# Editing a nanobody against a Flavobacterium UPF0158 family protein

The target was a UPF0158 family protein from an unclassified Flavobacterium.

Target sequence: MKPLEKAKIKEIAEQFDCGFKCFWNLKNNELIFIPDEDNGFSDMEFWQDEIDELENNFDEFVEIEKPTSTDSFKMMEEFVASDIPNKAFKIELSLSLTLKKSFRNFKYLIDNSSIRDLWFAFKSEQLQKWVETEIELIIQQKN

Starting nanobody, numbered sequentially along the chain: QVQLQESGGGLVQPGGSLRLSCAASGTTYGIPMMGWYRQAPGKERELVASITFGGHTKYAESVEGRFTISRDNVKNTLYLQMNSLKPEDTAMYYCRDMYGDSWGQGTQVTVSS

Co-folded model of the target and the binder:
Amino acid sequence: MKPLEKAKIKEIAEQFDCGFKCFWNLKNNELIFIPDEDNGFSDMEFWQDEIDELENNFDEFVEIEKPTSTDSFKMMEEFVASDIPNKAFKIELSLSLTLKKSFRNFKYLIDNSSIRDLWFAFKSEQLQKWVETEIELIIQQKN
Amino acid sequence: QVQLQESGGGLVQPGGSLRLSCAASGTTYGIPMMGWYRQAPGKERELVASITFGGHTKYAESVEGRFTISRDNVKNTLYLQMNSLKPEDTAMYYCRDMYGDSWGQGTQVTVSS
């Protein structure tokens, strides 16, 4: 079994960030991405070919699990705990995570800040590490 | 809430080209997935192209190779380049934030000789 290339790991991470599920064909390294219905998609028919391929070849595919809401929240906590420029803003971000609608509040604060790109880079790195870990676990289970 | 405004529709001859635009406002946080839909008279609205924040695209077979979806994440603007237009492409075209319920008002595309 050949390892997935770094470009594919980055692709999986980007798709997880956009609410897709990922299925990996262990025989040929093909990846299938399908939107997660829990993200409010109403147009699953657009991905029917992908769904059919997965169903017709279910024994060849394994799901690479995406982070849960809890895992995503931990990534936000880790970012806020990191060395963020502007100590006053760091405090504001930390407080937002303790309040109701924390995801919504965090997104609002980040989006209106000078550190938006820093957060996106941090999140991308964390998601890629997540994907690498999930792949390693799948490989170990097959051995 | 996201607000969406389409533009760029019009009357064009078969084989011609149009470029649709959709300006998004009301949020500056990246919209994870956007799409173009169309609705011809007497038909159901159909998704013709989607694009993720990271630039990954998917097309309906009826438009693949002729239409190109793109987005500018700095301007929060979605585009649809439509080439080799056919009479069956005549429809009201809508952009959508596919994570939410936000739709544009639509822009009419008419392809006739």

All structures and changes in binding described here were predicted by computation, and none was measured.

## 1. S50D+T52I+Y99F

S50D+T52I+Y99F came out far behind the starting design in the prediction. In the binder's CDR2, S50 had grazed target F46 and W47, and T52 had rested on target C18 and F20. In CDR3, Y99 had hydrogen-bonded to the backbone of target C18 and G19 and touched C18 and N39. The variant could not be placed reliably, and no single edit could be blamed.

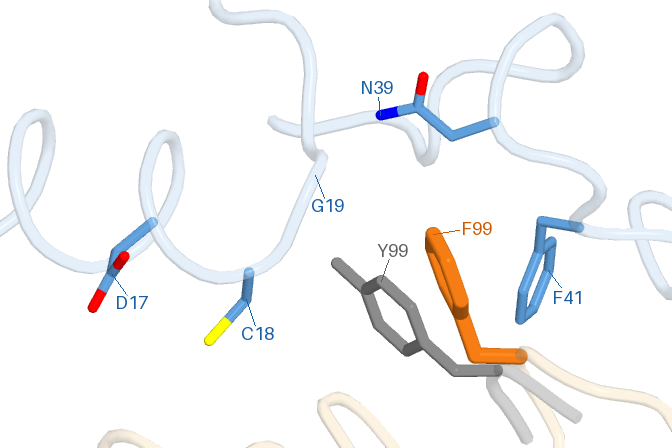
Y99F is shown near target C18, G19 and N39, with the old side chain gray, the new one orange and target residues blue. These views use one predicted model apiece and draw its polar contacts as dashes; the text follows the consensus of the predictions, so the two can differ.

## 2. P32W

P32W, in CDR1, greatly reduced predicted binding. Proline had sat against target C18, and the variant had no dependable pose. Tryptophan may have been too bulky, or the loop may have needed proline's rigidity.

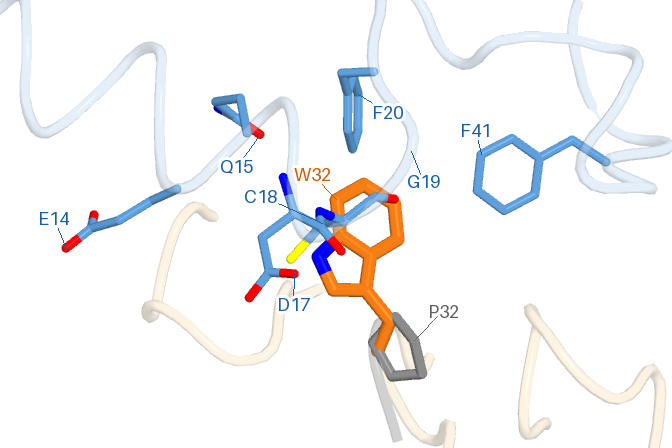
P32W is overlaid on the earlier pose near target D17, C18 and F20.

## 3. K58F

The calculation strongly disfavored the CDR2 edit K58F. Lysine had lain against target F46 and W47 while forming a salt bridge with E50. No reliable complex emerged, plausibly in part because phenylalanine offers a nonpolar surface but no charge.

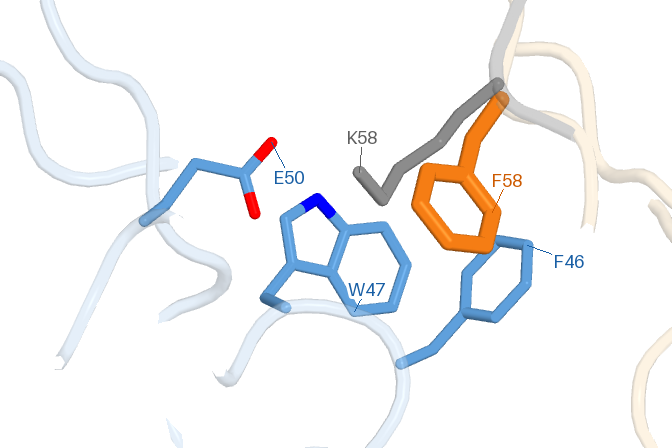
K58F is overlaid on the earlier pose beside target F46, W47 and E50.

## 4. Y29F

Y29F improved predicted binding and became the running best. This CDR1 residue kept its backbone hydrogen bond to target D111 and its packing against D111 and F120. It lost contact with target K107 and a hydrogen bond to K123, while binder Y99 lost contact with target N39. These losses did not explain the gain.

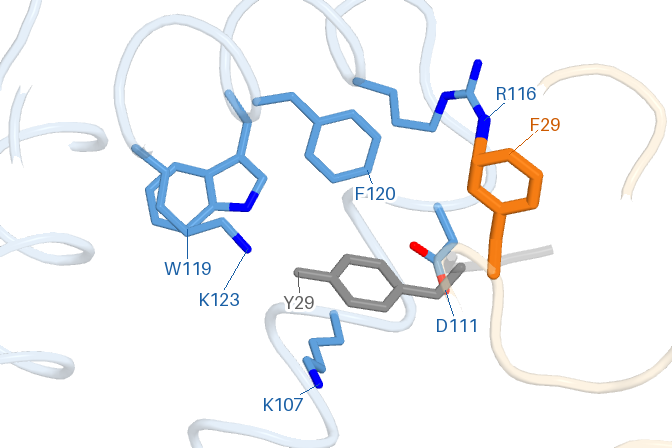
Y29F is shown with target K107, D111, F120 and K123.

## 5. M98V

Predicted affinity was much lower with M98V than for the running best. The CDR3 methionine had packed against target F41, and the variant gave no trustworthy pose. Valine may have been too short to reach that ring.

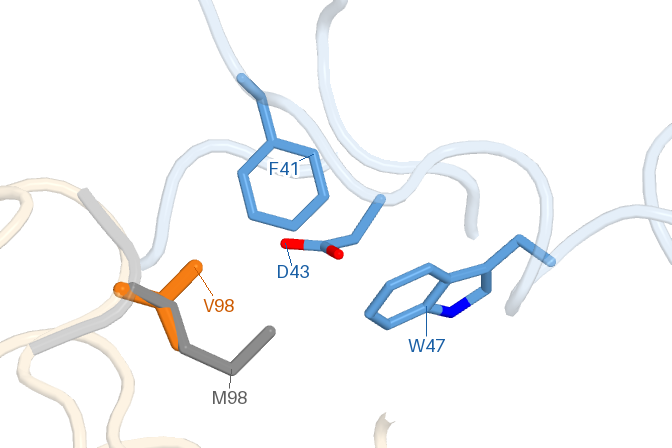
M98V is overlaid on the earlier pose near target F41, D43 and W47.

## 6. H56E

H56E reduced predicted binding. The CDR2 histidine had leaned on target E11 and Q15 and hydrogen-bonded to E14. Glutamate lost these contacts and placed a negative charge near E11, suggesting repulsion from this acidic helix.

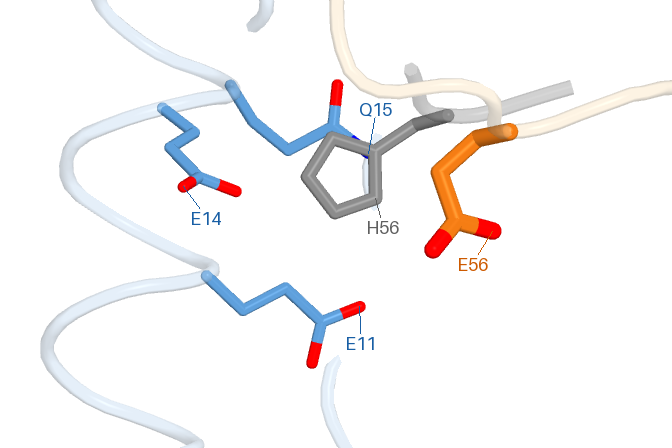
H56E is shown beside target E11, E14 and Q15.

## 7. F29L

F29L left predicted binding essentially unchanged and was not retained. Leucine preserved the backbone hydrogen bond to target D111 and the packing against D111 and F120, and it also touched K107. An aromatic ring therefore seemed unnecessary here.

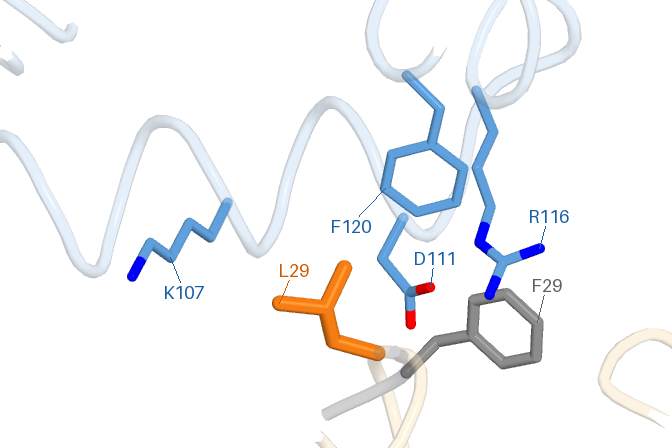
F29L is shown with target K107, D111 and F120.

## 8. Y99R

Y99R was disfavored by the calculation. Arginine kept the hydrogen bond to the backbone of target C18 and the contact with F41 that tyrosine made in the running best. It lost the bond to G19 and the packing against C18, so a ring may fit this surface better than a flexible, charged chain.

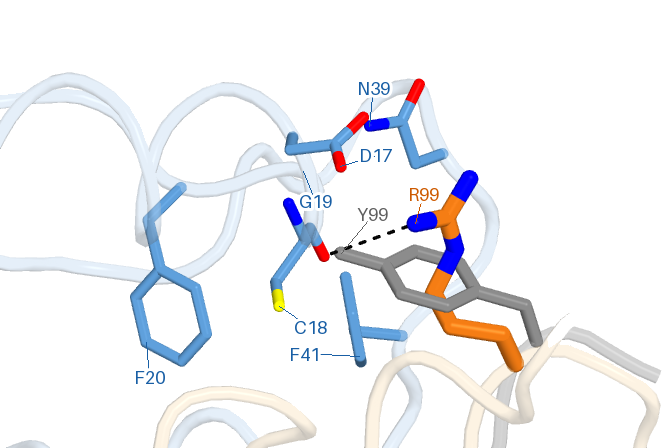
Y99R is shown near target C18, G19 and F41.

## 9. F29H+K58W+R96Y

With F29H+K58W+R96Y, predicted affinity fell sharply. Binder F29 had contacted target D111 and F120, while binder K58 and the CDR3 residue R96 had formed salt bridges with target E50 and D43, respectively. Removing both positive charges was a plausible cause, but the variant lacked a reliable pose and the three effects could not be separated.

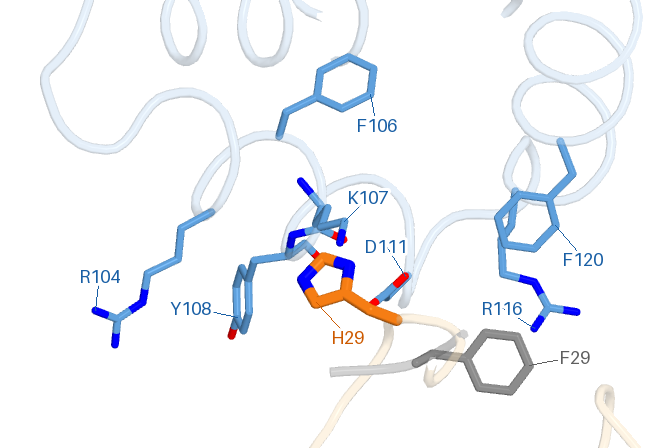
F29H is overlaid on the earlier pose near target K107, D111 and F120.

## 10. G30S

G30S came out ahead in the prediction and joined Y29F in the running best. Glycine had made no steady contact, whereas serine formed backbone hydrogen bonds with target K107 and D111 and a further hydrogen bond to D111. Neighboring binder F29 lost its contacts with D111 and F120, suggesting that CDR1 had shifted to engage this helix through position 30.

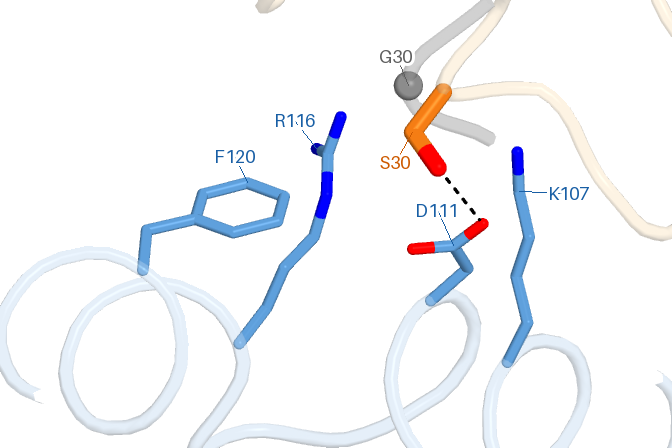
G30S is shown with target K107, D111 and R116.

## 11. M33F+G54Y+H56F

The calculation favored M33F+G54Y+H56F, and all three edits were carried forward. In CDR1, F33 kept methionine's contacts with target F20, F41 and W47 and added P35. In CDR2, where glycine had only brushed target C18, Y54 lay against E14, D17 and C18 and hydrogen-bonded to D17. Binder F56 still covered target E11 and Q15 but lacked histidine's hydrogen bond to E14. Broader packing by the rings may have driven the gain, although no edit was tested alone.

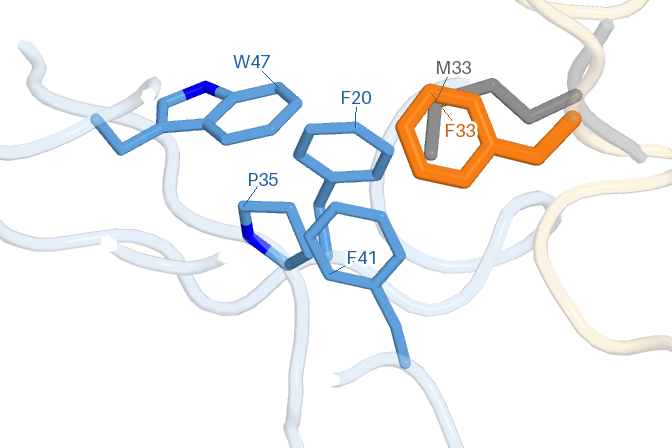
M33F is shown among target F20, P35, F41 and W47.

## 12. S30R

S30R finished about level with the running best in the prediction, so serine stayed. Serine's backbone hydrogen bonds with target K107 and D111, and the bond it now made to R116, gave way to a salt bridge with D17 and packing against F120. Arginine also approached the like charge of target R116, and binder F53 lost contact with F120. The gains and losses may have cancelled.

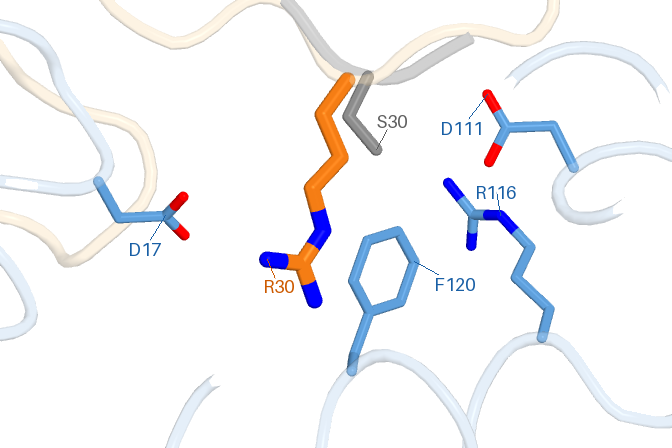
S30R is shown near target D17, R116 and F120.

## 13. K58Y

K58Y lowered predicted affinity. Tyrosine maintained packing against target F46 and W47, reached F20 and hydrogen-bonded to Q15, while binder F56 gained contact with target E14. The salt bridge to target E50 disappeared, however. Together with K58F, this suggested that the charge pair mattered more than added aromatic contact.

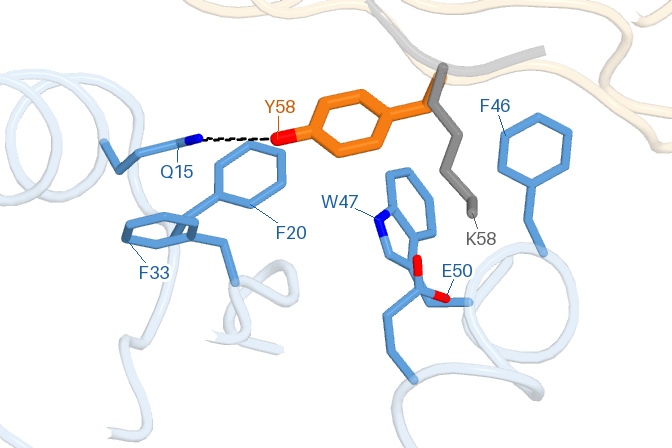
K58Y is shown with target Q15, F20, F46, W47 and E50.

## 14. F53A

Predicted binding was about the same with F53A, which was not kept. The CDR2 phenylalanine had rested on target F120, whereas alanine merely skimmed C18. Binder S30 lost its backbone hydrogen bond with target K107, and binder F56 gained contact with target E14. The ring at position 53 appeared dispensable.

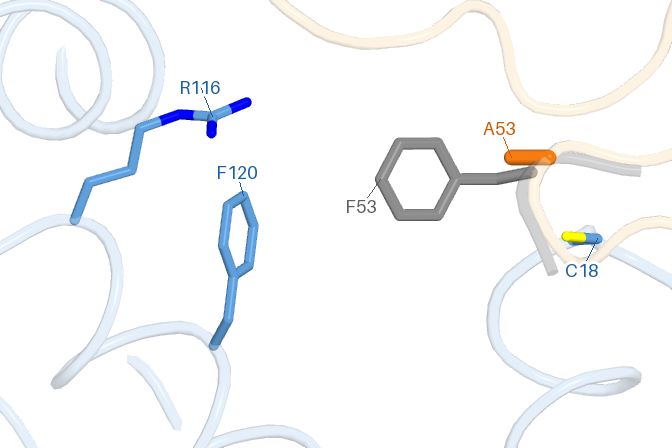
F53A is shown near target C18, R116 and F120.

## 15. M98I

M98I was neither favored nor disfavored by the calculation, and methionine remained. Isoleucine still packed against target F41, although binder Y99 lost its contact with that ring and binder F56 gained one with target E14. Because isoleucine and valine are both branched, the earlier loss with M98V more likely reflected size than branching.

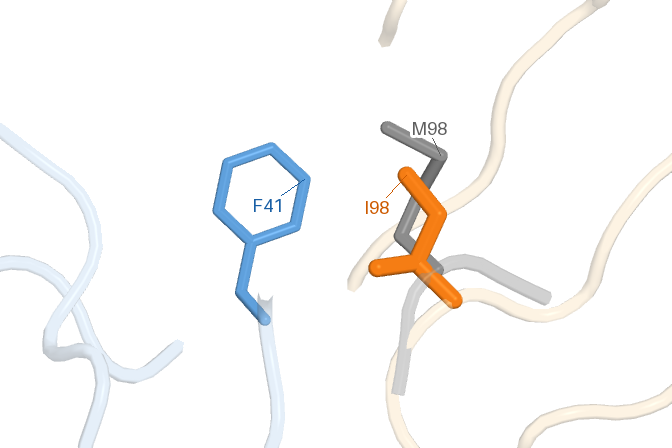
M98I is shown beside target F41.

## 16. F29I+S50T+Y99H

F29I+S50T+Y99H made no clear difference to predicted binding and was not adopted. Binder position 29 exchanged contact with target D111 for R116, and T50, like serine, hardly reached target F46 and W47. Binder H99 kept the packing and backbone hydrogen bond with target C18 but lost N39 and F41. This was consistent with C18 being the main partner of position 99, although the combined edits could have masked opposing effects.

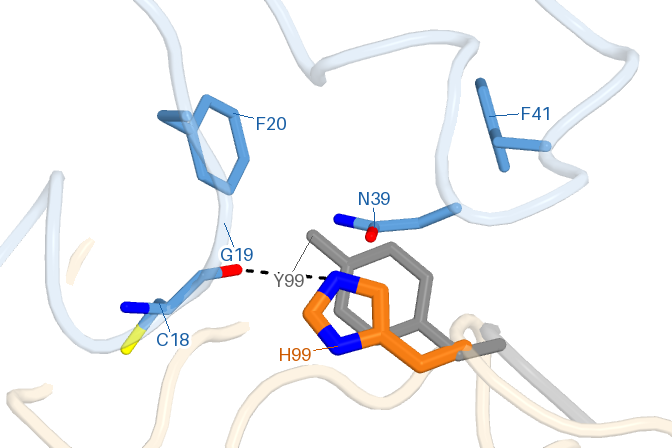
Y99H is shown with target C18, N39 and F41.

## Best design and target preferences

Design 11 was the best overall. It carried Y29F+G30S+M33F+G54Y+H56F, had a confidently modelled interface and came out far ahead of the start in the prediction.

Final sequence: QVQLQESGGGLVQPGGSLRLSCAASGTTFSIPFMGWYRQAPGKERELVASITFYGFTKYAESVEGRFTISRDNVKNTLYLQMNSLKPEDTAMYYCRDMYGDSWGQGTQVTVSS

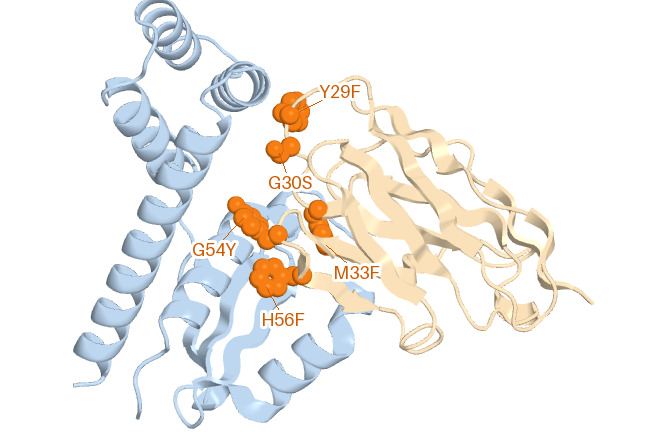
The final complex is shown with the target pale blue, the binder pale orange and side chains that differ from the start as orange spheres.

The predictions favored a binder that covered the target's aromatic patch of F20, F41, F46 and W47 and paired with the nearby acids. Binder F33, framework L47 and methionine or isoleucine at 98 supplied nonpolar packing. Binder K58 both packed there and paired with target E50, while binder R96 and framework Y37 engaged target D43. Of the two salt-bridging residues, only K58 was edited alone, and the framework contacts were never varied.

Around target C18 and its helix, the favored binder had P32, T52 and a hydrogen-bonding ring at 99, along with Y54 and F56, which were favored jointly with F33. Near target D111, the calculation preferred a nonpolar side chain to tyrosine at binder position 29, and serine to glycine at 30. Arginine at 30 and alanine at 53 were tolerated.

The predictions argued against tryptophan at binder position 32, a negative charge at 56, an aromatic replacement for K58, a side chain as short as valine at 98, and arginine at 99.